A methionine in a surface loop is the landmark of this site on a bacterial SnoaL-like domain-containing protein. Our binder, an antibody Fv, surrounds it with side chains from both its heavy and light chains.

Target sequence: MPRVTRERLQEFEDFLASYNKCWYEKDLSELRKIHANDGDIIYFDNHKDCDSFDIDDHLKKVKHFFETGNIVNLLYENMIVYENNNSACIIVTLRYSDKPKPGVRSTYYLEKEEMSWRIRHIHYSFDPNED

Starting design: VH: EVQLVESGGGLVQPGGSLRLSCAASGFTISGYLMHWVRQAPGKGLEWVAYIDTNTDRTSYADSVKGRFTISADTSKNTAYLQMNSLRAEDTAVYYCARFLSWFANALGYWGQGTLVTVSS VL: DIQMTQSPSSLSASVGDRVTITCRASQSISSRLAWYQQKPGKAPKLLIYSADILRSGVPSRFSGSRSGTDFTLTISSLQPEDFATYYCQQGDSAPLTFGQGTKVEIK

Predicted starting complex, target first:
Amino acid sequence: MPRVTRERLQEFEDFLASYNKCWYEKDLSELRKIHANDGDIIYFDNHKDCDSFDIDDHLKKVKHFFETGNIVNLLYENMIVYENNNSACIIVTLRYSDKPKPGVRSTYYLEKEEMSWRIRHIHYSFDPNED
Amino acid sequence: EVQLVESGGGLVQPGGSLRLSCAASGFTISGYLMHWVRQAPGKGLEWVAYIDTNTDRTSYADSVKGRFTISADTSKNTAYLQMNSLRAEDTAVYYCARFLSWFANALGYWGQGTLVTVSS
Amino acid sequence: DIQMTQSPSSLSASVGDRVTITCRASQSISSRLAWYQQKPGKAPKLLIYSADILRSGVPSRFSGSRSGTDFTLTISSLQPEDFATYYCQQGDSAPLTFGQGTKVEIK
Repeated sequence: MPRVTRERLQEFEDFLASYNKCWYEKDLSELRKIHANDGDIIYFDNHKDCDSFDIDDHLKKVKHFFETGNIVNLLYENMIVYENNNSACIIVTLRYSDKPKPGVRSTYYLEKEEMSWRIRHIHYSFDPNED
Repeated sequence: EVQLVESGGGLVQPGGSLRLSCAASGFTISGYLMHWVRQAPGKGLEWVAYIDTNTDRTSYADSVKGRFTISADTSKNTAYLQMNSLRAEDTAVYYCARFLSWFANALGYWGQGTLVTVSS
Repeated sequence: DIQMTQSPSSLSASVGDRVTITCRASQSISSRLAWYQQKPGKAPKLLIYSADILRSGVPSRFSGSRSGTDFTLTISSLQPEDFATYYCQQGDSAPLTFGQGTKVEIK
């Protein structure tokens, strides 16, 4: 999969901005639509016990978080994207605005469905080189 | 600067054919959804078709299915609309357009339009 | 197919007026709604995407909002250059569909 150009990066920056907007607005319907239609997704979280292995399980956890947690602005740095005809892999450092270190090494695996990119897999891990 | 320039419009008799072209500059059409949208004189906007330029996957409005074919030639950075079996109700200005992005699903870039008149 | 019911079909207003245009989707489209401005003889111009995101370069007097399947375009203080026809468009699924349009005219 070739690395995309700087021009093409805007597509994926906009994708992540849209994903963030779902969280800020607590929009469960858009959050579902931004994931694979068949609901077969894998989500490896950076926090303990937050992994999900299908969209319904993921959205139950998200709904609970919307009721009990604080939504924090997410900052994205150093984005690199590999893209082929039907899929893309976004690689980025994610930072919480209220606690920017350690950064979260983040991978978003996307597939094309109809008119949109859809999330198939997310992997988050804290950067072991930051305290 | 992103630009889309349509060509190929004109006067044609019912049952005739035309091929519209949309030449893109300022970006490479590979990886984008390219659309055609039309507007009959004094009327609103009607979406016609899109193509995914990497996979050649297409979608059409019911009003044109089986008569119109959208295609792209990435080596020429150009999208096309082949219009066959034209009818009077196909009379419109035809716009080429591109989504702002694959998630916004909003037409951020438009050409100037090319007029197709279907009349005896 | 998703129908977009736009209202009003036309309105008359004076410079400085607050103008509100609405669109209703026939089913959920989440936030996948765009607003366009079109002047005679010109291509449409994207104003707002994703229901409430203002496109770069569009004046801040334009804003969008969503309540369920009801969407609103607001012009807070109408300017002479804002007399045009406005369209909403759903981008949730093909076929893409537009509202019927709202012509904003000088009173």

Numbering runs sequentially along each chain. Antibody residues are labelled heavy-chain or light-chain, and all others belong to the target. Every structure here, and every gain, loss or neutral effect, is a computational estimate rather than a measurement.

The methionine is M115, enclosed by heavy-chain L33, Y50, F99 and W102 and light-chain L96. Heavy-chain CDR-H2 faces N85, K112 and E114, CDR-H3 reaches the helix carrying E11, D14 and F15, and the light chain meets a charged stretch from K21 to K33. Each design is built on and compared with the current lead, initially the starting design.

Taken on its own, heavy-chain W102→K appears to disfavor binding strongly in the model. This CDR-H3 tryptophan lies against E11, K112, M115, S116 and W117. Lysine contacts only W117, and the backbone hydrogen bond from heavy-chain G31 to R8 disappears. A thin, charged chain probably cannot fill the space of a broad indole ring, despite some new contacts nearby.

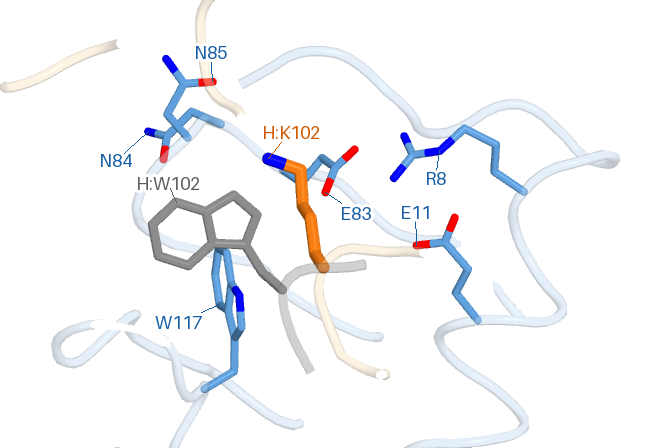
Heavy-chain W102→K near R8, E11 and W117, with the old binder laid onto the new pose; close-ups show the old side chain gray, the new one orange and target residues blue. The close-ups each come from a single predicted structure, whose polar contacts are dashed; a bond that most other predictions lack is treated as absent in the text.

Bearing the heavy-chain R57→Y replacement, the binder is predicted to bind less strongly. The CDR-H2 arginine rests on E114 and hydrogen-bonds to its backbone, whereas tyrosine finds no lasting contact. Light-chain R32 also loses its hydrogen bond to S116, so the cost need not be purely local.

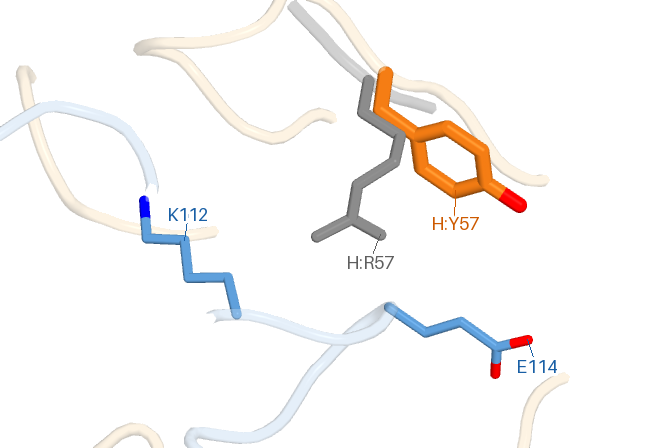
Heavy-chain R57→Y with K112 and E114.

Heavy-chain N54→D — predicted call: better. In CDR-H2, asparagine simply leans on N85. Aspartate keeps that contact, adding a backbone hydrogen bond to N85 and a salt bridge to K112. These gains seem to outweigh having the like-charged E83 nearby. This design becomes the current lead.

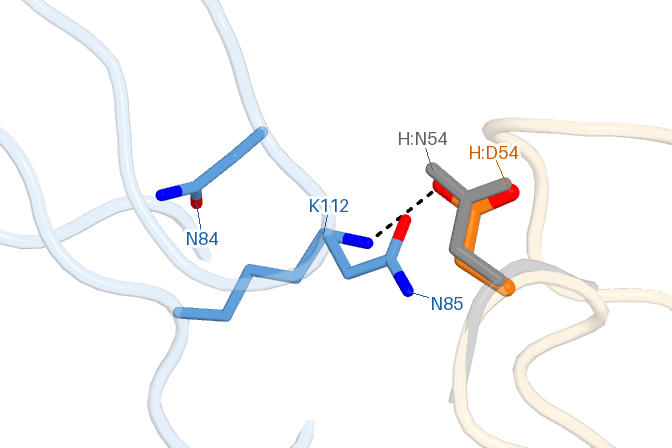
Heavy-chain N54→D beside N84, N85 and K112.

Light-chain S30→K: a much worse binder by prediction. The CDR-L1 serine sits against S29 and E30 and hydrogen-bonds to E30. With lysine, the complex has no reliable modelled arrangement. A nearby acid does not guarantee a salt bridge: the long cation may fit poorly or be repelled by K33.

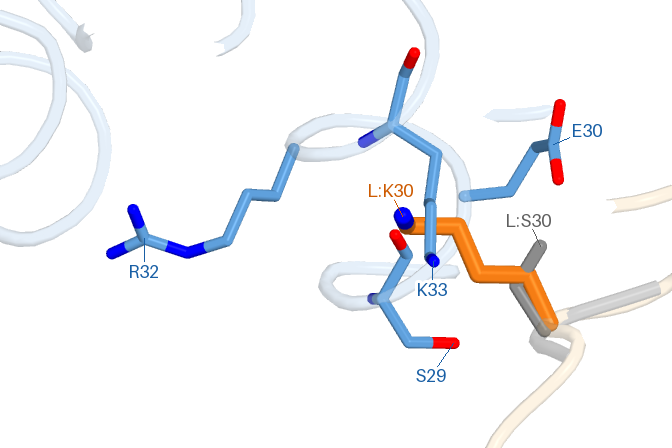
Light-chain S30→K laid onto the earlier design's pose, with the target's S29, E30, R32 and K33.

Taken together, heavy-chain L33→F and light-chain S93→R appear to disfavor binding strongly in the model. The CDR-H1 leucine contacts M115, and the CDR-L3 serine just grazes E114 and M115. Both replacements add bulk around the methionine, but the resulting pose is uncertain and we cannot divide the blame from this design.

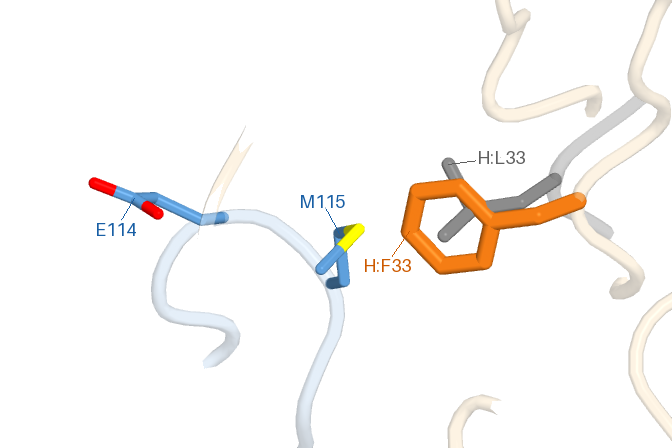
Heavy-chain L33→F beside E114 and M115.

Bearing heavy-chain F103→W, the binder is expected to bind less strongly. Both rings lie against D14, F15 and S18 from CDR-H3, so the contacts do not explain the loss. The larger ring may simply fit the helix less comfortably.

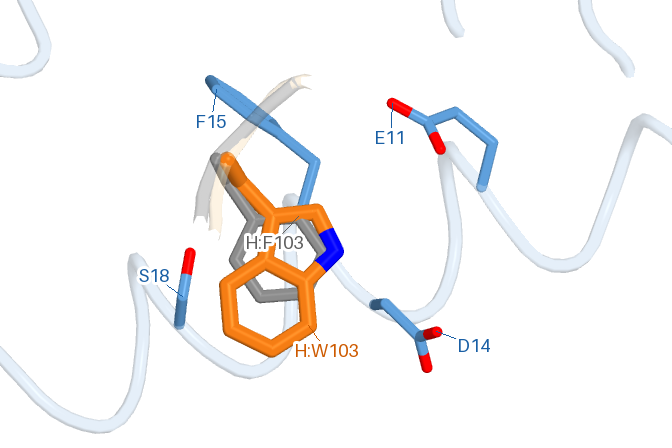
Heavy-chain F103→W against E11, D14, F15 and S18.

Heavy-chain S101→Y — predicted call: much worse. This CDR-H3 serine only brushes E11, and with tyrosine no dependable pose emerges. A position with little target contact may still have no room for a ring.

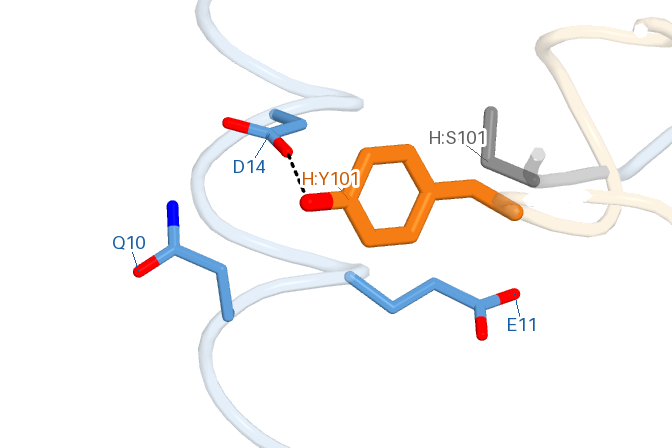
Heavy-chain S101→Y near Q10, E11 and D14.

Heavy-chain S101→G: a better binder by prediction. Glycine brushes E11 just as serine does, and light-chain D92 loses its packing against K33, so contacts do not account for the gain. Together with the tyrosine result, it suggests that the loop benefits from minimal bulk or extra backbone freedom here. The current lead now carries this glycine.

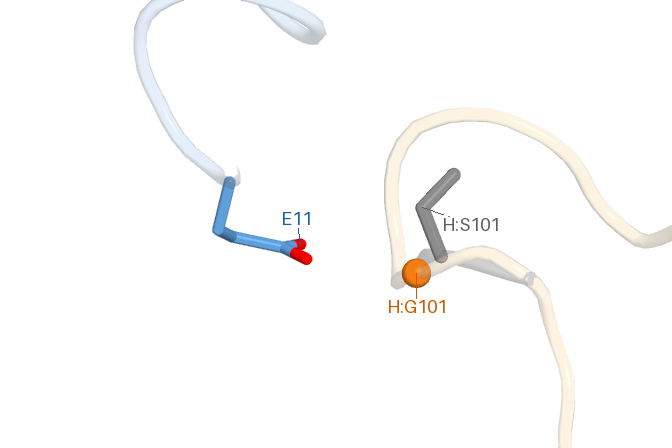
Heavy-chain S101→G beside E11.

Taken on its own, heavy-chain F99→G appears to disfavor binding strongly in the model. The CDR-H3 phenylalanine forms part of the enclosure around M115, and without it the binder cannot be placed with confidence. Glycine presumably removes a hydrophobic wall and may loosen the loop too.

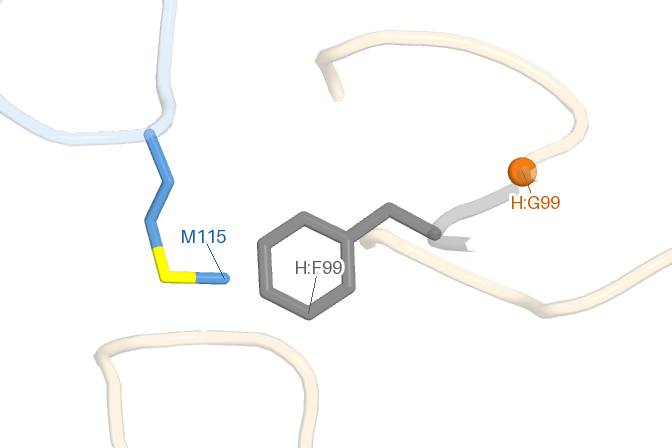
Heavy-chain F99→G beside M115.

Bearing heavy-chain N105→G, the binder is predicted to bind far less strongly. The CDR-H3 asparagine hydrogen-bonds to S116, while the glycine variant yields no trustworthy pose. The cause could lie in the space left empty or in a less well-defined loop, and need not be the hydrogen bond itself.

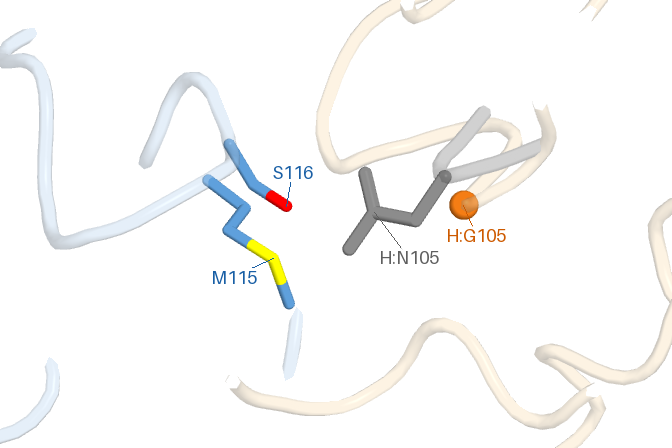
Heavy-chain N105→G laid onto the earlier design's pose, with M115 and S116.

Heavy-chain N105→T with light-chain I53→T — predicted call: better. The heavy-chain threonine trades the S116 hydrogen bond for packing on M115, which suits its methyl group. In CDR-L2, the threonine has only a glancing contact with K21, where isoleucine lies against it. Backbone hydrogen bonds appear between light-chain S50 and K21 and between light-chain D92 and K33, while light-chain R32 loses one to K33. Neither replacement can be credited alone, but the asparagine's hydrogen bond seems dispensable. Both enter the current lead.

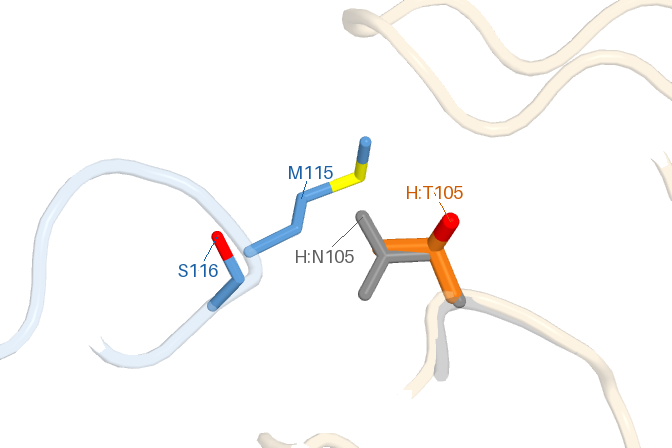
Heavy-chain N105→T beside M115 and S116.

Heavy-chain R57→L with heavy-chain F103→Y: no appreciable change in predicted binding. Leucine gives up the arginine's hold on E114. Tyrosine keeps the phenylalanine's contacts, now E11, D14 and F15, and adds a hydrogen bond to D14. The effects could cancel, or both could be small. The current lead stays as it is.

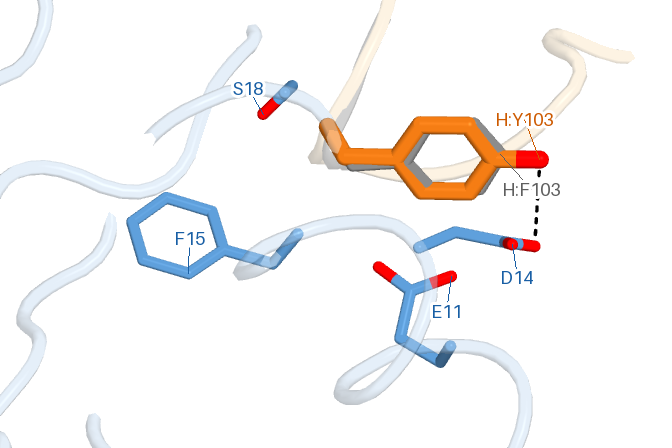
Heavy-chain F103→Y with E11, D14, F15 and S18.

Taken together, light-chain R32→G and G91→A appear to disfavor binding strongly in the model. The CDR-L1 arginine forms a salt bridge with E30 and a hydrogen bond with S116, despite the positive K33 and R118 nearby. The CDR-L3 glycine sits at the edge of M115. The variant's pose is unresolved, and either losing the arginine or crowding the methionine could be responsible.

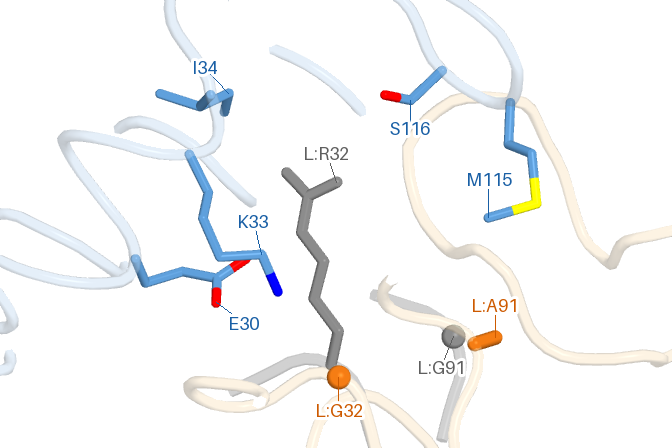
Light-chain R32→G and G91→A with E30, K33, I34, M115 and S116.

Bearing heavy-chain F103→Y alone, the binder is predicted to bind with essentially unchanged strength, and the current lead is kept. The ring contacts persist and the hydroxyl again bonds to D14, perhaps only repaying the cost of displacing water. This implies that heavy-chain R57→L also costs little, so losing the E114 contact is unlikely to explain the heavy-chain R57→Y result by itself.

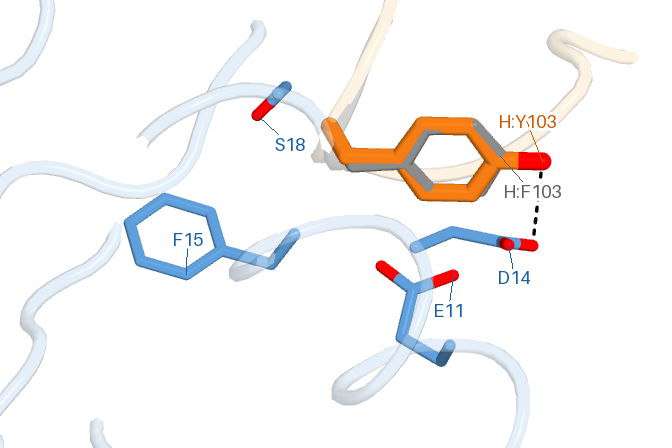
Heavy-chain F103→Y near E11, D14, F15 and S18.

Heavy-chain Y50→R with heavy-chain D54→T — predicted call: worse. In CDR-H2, the new arginine keeps the tyrosine's contact with M115 and gains a salt bridge to E114, but heavy-chain R57 lets go of that glutamate. Threonine still touches N85, without the aspartate's backbone hydrogen bond or salt bridge. Heavy-chain D52 loses its bridge to K112 as well. Weaker charge pairing at K112 is a plausible cause, though the replacements are not separated.

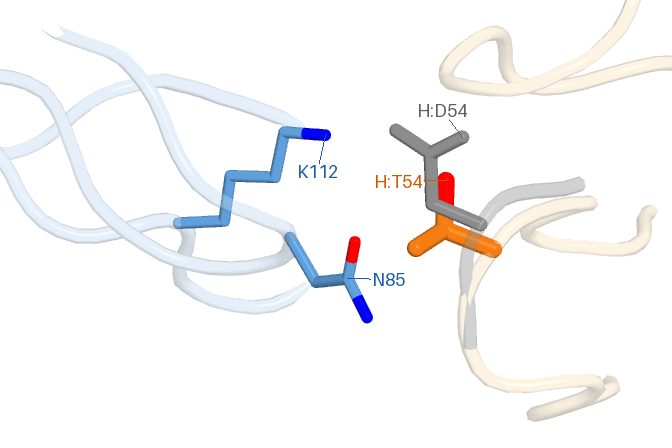
Heavy-chain D54→T with N85 and K112.

Heavy-chain L33→F: a much worse binder by prediction. Phenylalanine touches E114 as well as M115, but heavy-chain R57 comes away from E114 and heavy-chain W102 from K112. New contacts form with R8 and E11, suggesting that the ring pushes the interface out of register. This replacement could be enough to explain the earlier loss with light-chain S93→R, whose own effect remains unknown.

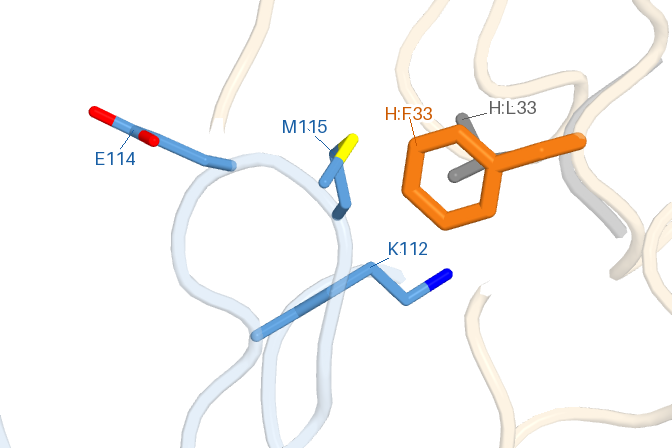
Heavy-chain L33→F with K112, E114 and M115.

Taken together, heavy-chain Y32→W and F103→I appear to disfavor binding strongly in the model. In CDR-H1, either aromatic residue only skims R8. Isoleucine keeps E11 and F15 but exchanges D14 for W117, while heavy-chain D54 loses its backbone hydrogen bond to N85 and light-chain S30 leaves S29. A branched chain may be a poor substitute for a flat ring, although the tryptophan could also contribute.

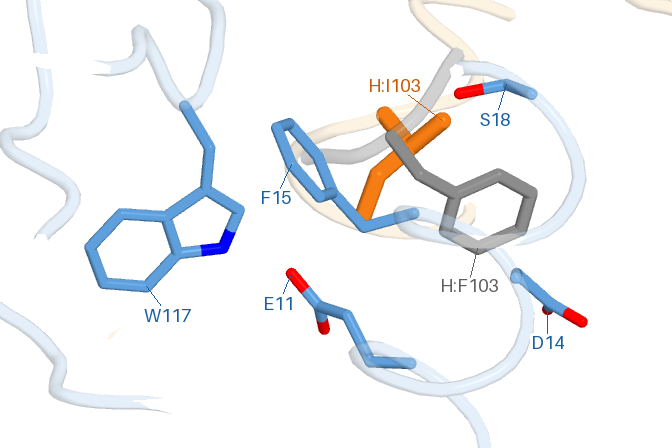
Heavy-chain F103→I with E11, D14, F15, S18 and W117.

The best design overall carries heavy-chain N54→D, S101→G and N105→T with light-chain I53→T. It is predicted to bind far better than the starting design, with a confidently modelled interface.

Final design: VH: EVQLVESGGGLVQPGGSLRLSCAASGFTISGYLMHWVRQAPGKGLEWVAYIDTDTDRTSYADSVKGRFTISADTSKNTAYLQMNSLRAEDTAVYYCARFLGWFATALGYWGQGTLVTVSS VL: DIQMTQSPSSLSASVGDRVTITCRASQSISSRLAWYQQKPGKAPKLLIYSADTLRSGVPSRFSGSRSGTDFTLTISSLQPEDFATYYCQQGDSAPLTFGQGTKVEIK

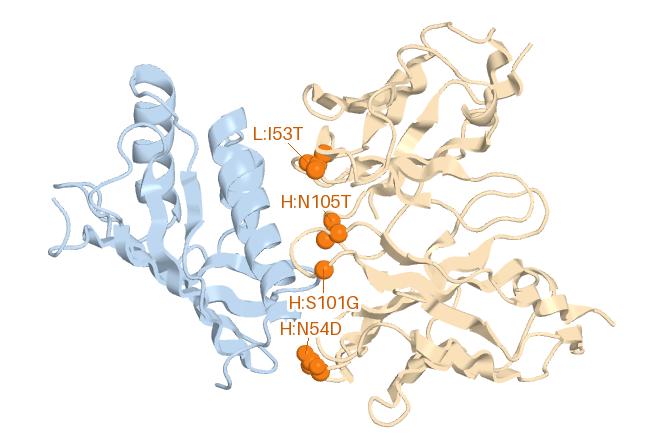
The whole final complex, with the target pale blue, the binder pale orange and side chains that differ from the start as orange spheres.

For this target, the predictions favor a closely fitted hydrophobic enclosure around M115, with leucine at heavy-chain 33, phenylalanine at 99 and tryptophan at 102, alongside heavy-chain Y50 and light-chain L96. They favor aspartate at heavy-chain 54, joining heavy-chain D52 at K112, and phenylalanine or tyrosine at heavy-chain 103 against the helix. Glycine suits heavy-chain 101, and threonine at heavy-chain 105 is supported in combination with threonine at light-chain 53. The charged stretch is best met by keeping light-chain S30 small and, on less direct evidence, retaining light-chain R32 opposite E30.

The predictions discourage rings at heavy-chain 33 and 101, tyrosine at heavy-chain 57, tryptophan at heavy-chain 103, glycine at heavy-chain 99 or 105, and lysine at heavy-chain 102 or light-chain 30. At this site, they generally favor small adjustments of charge and shape over added bulk.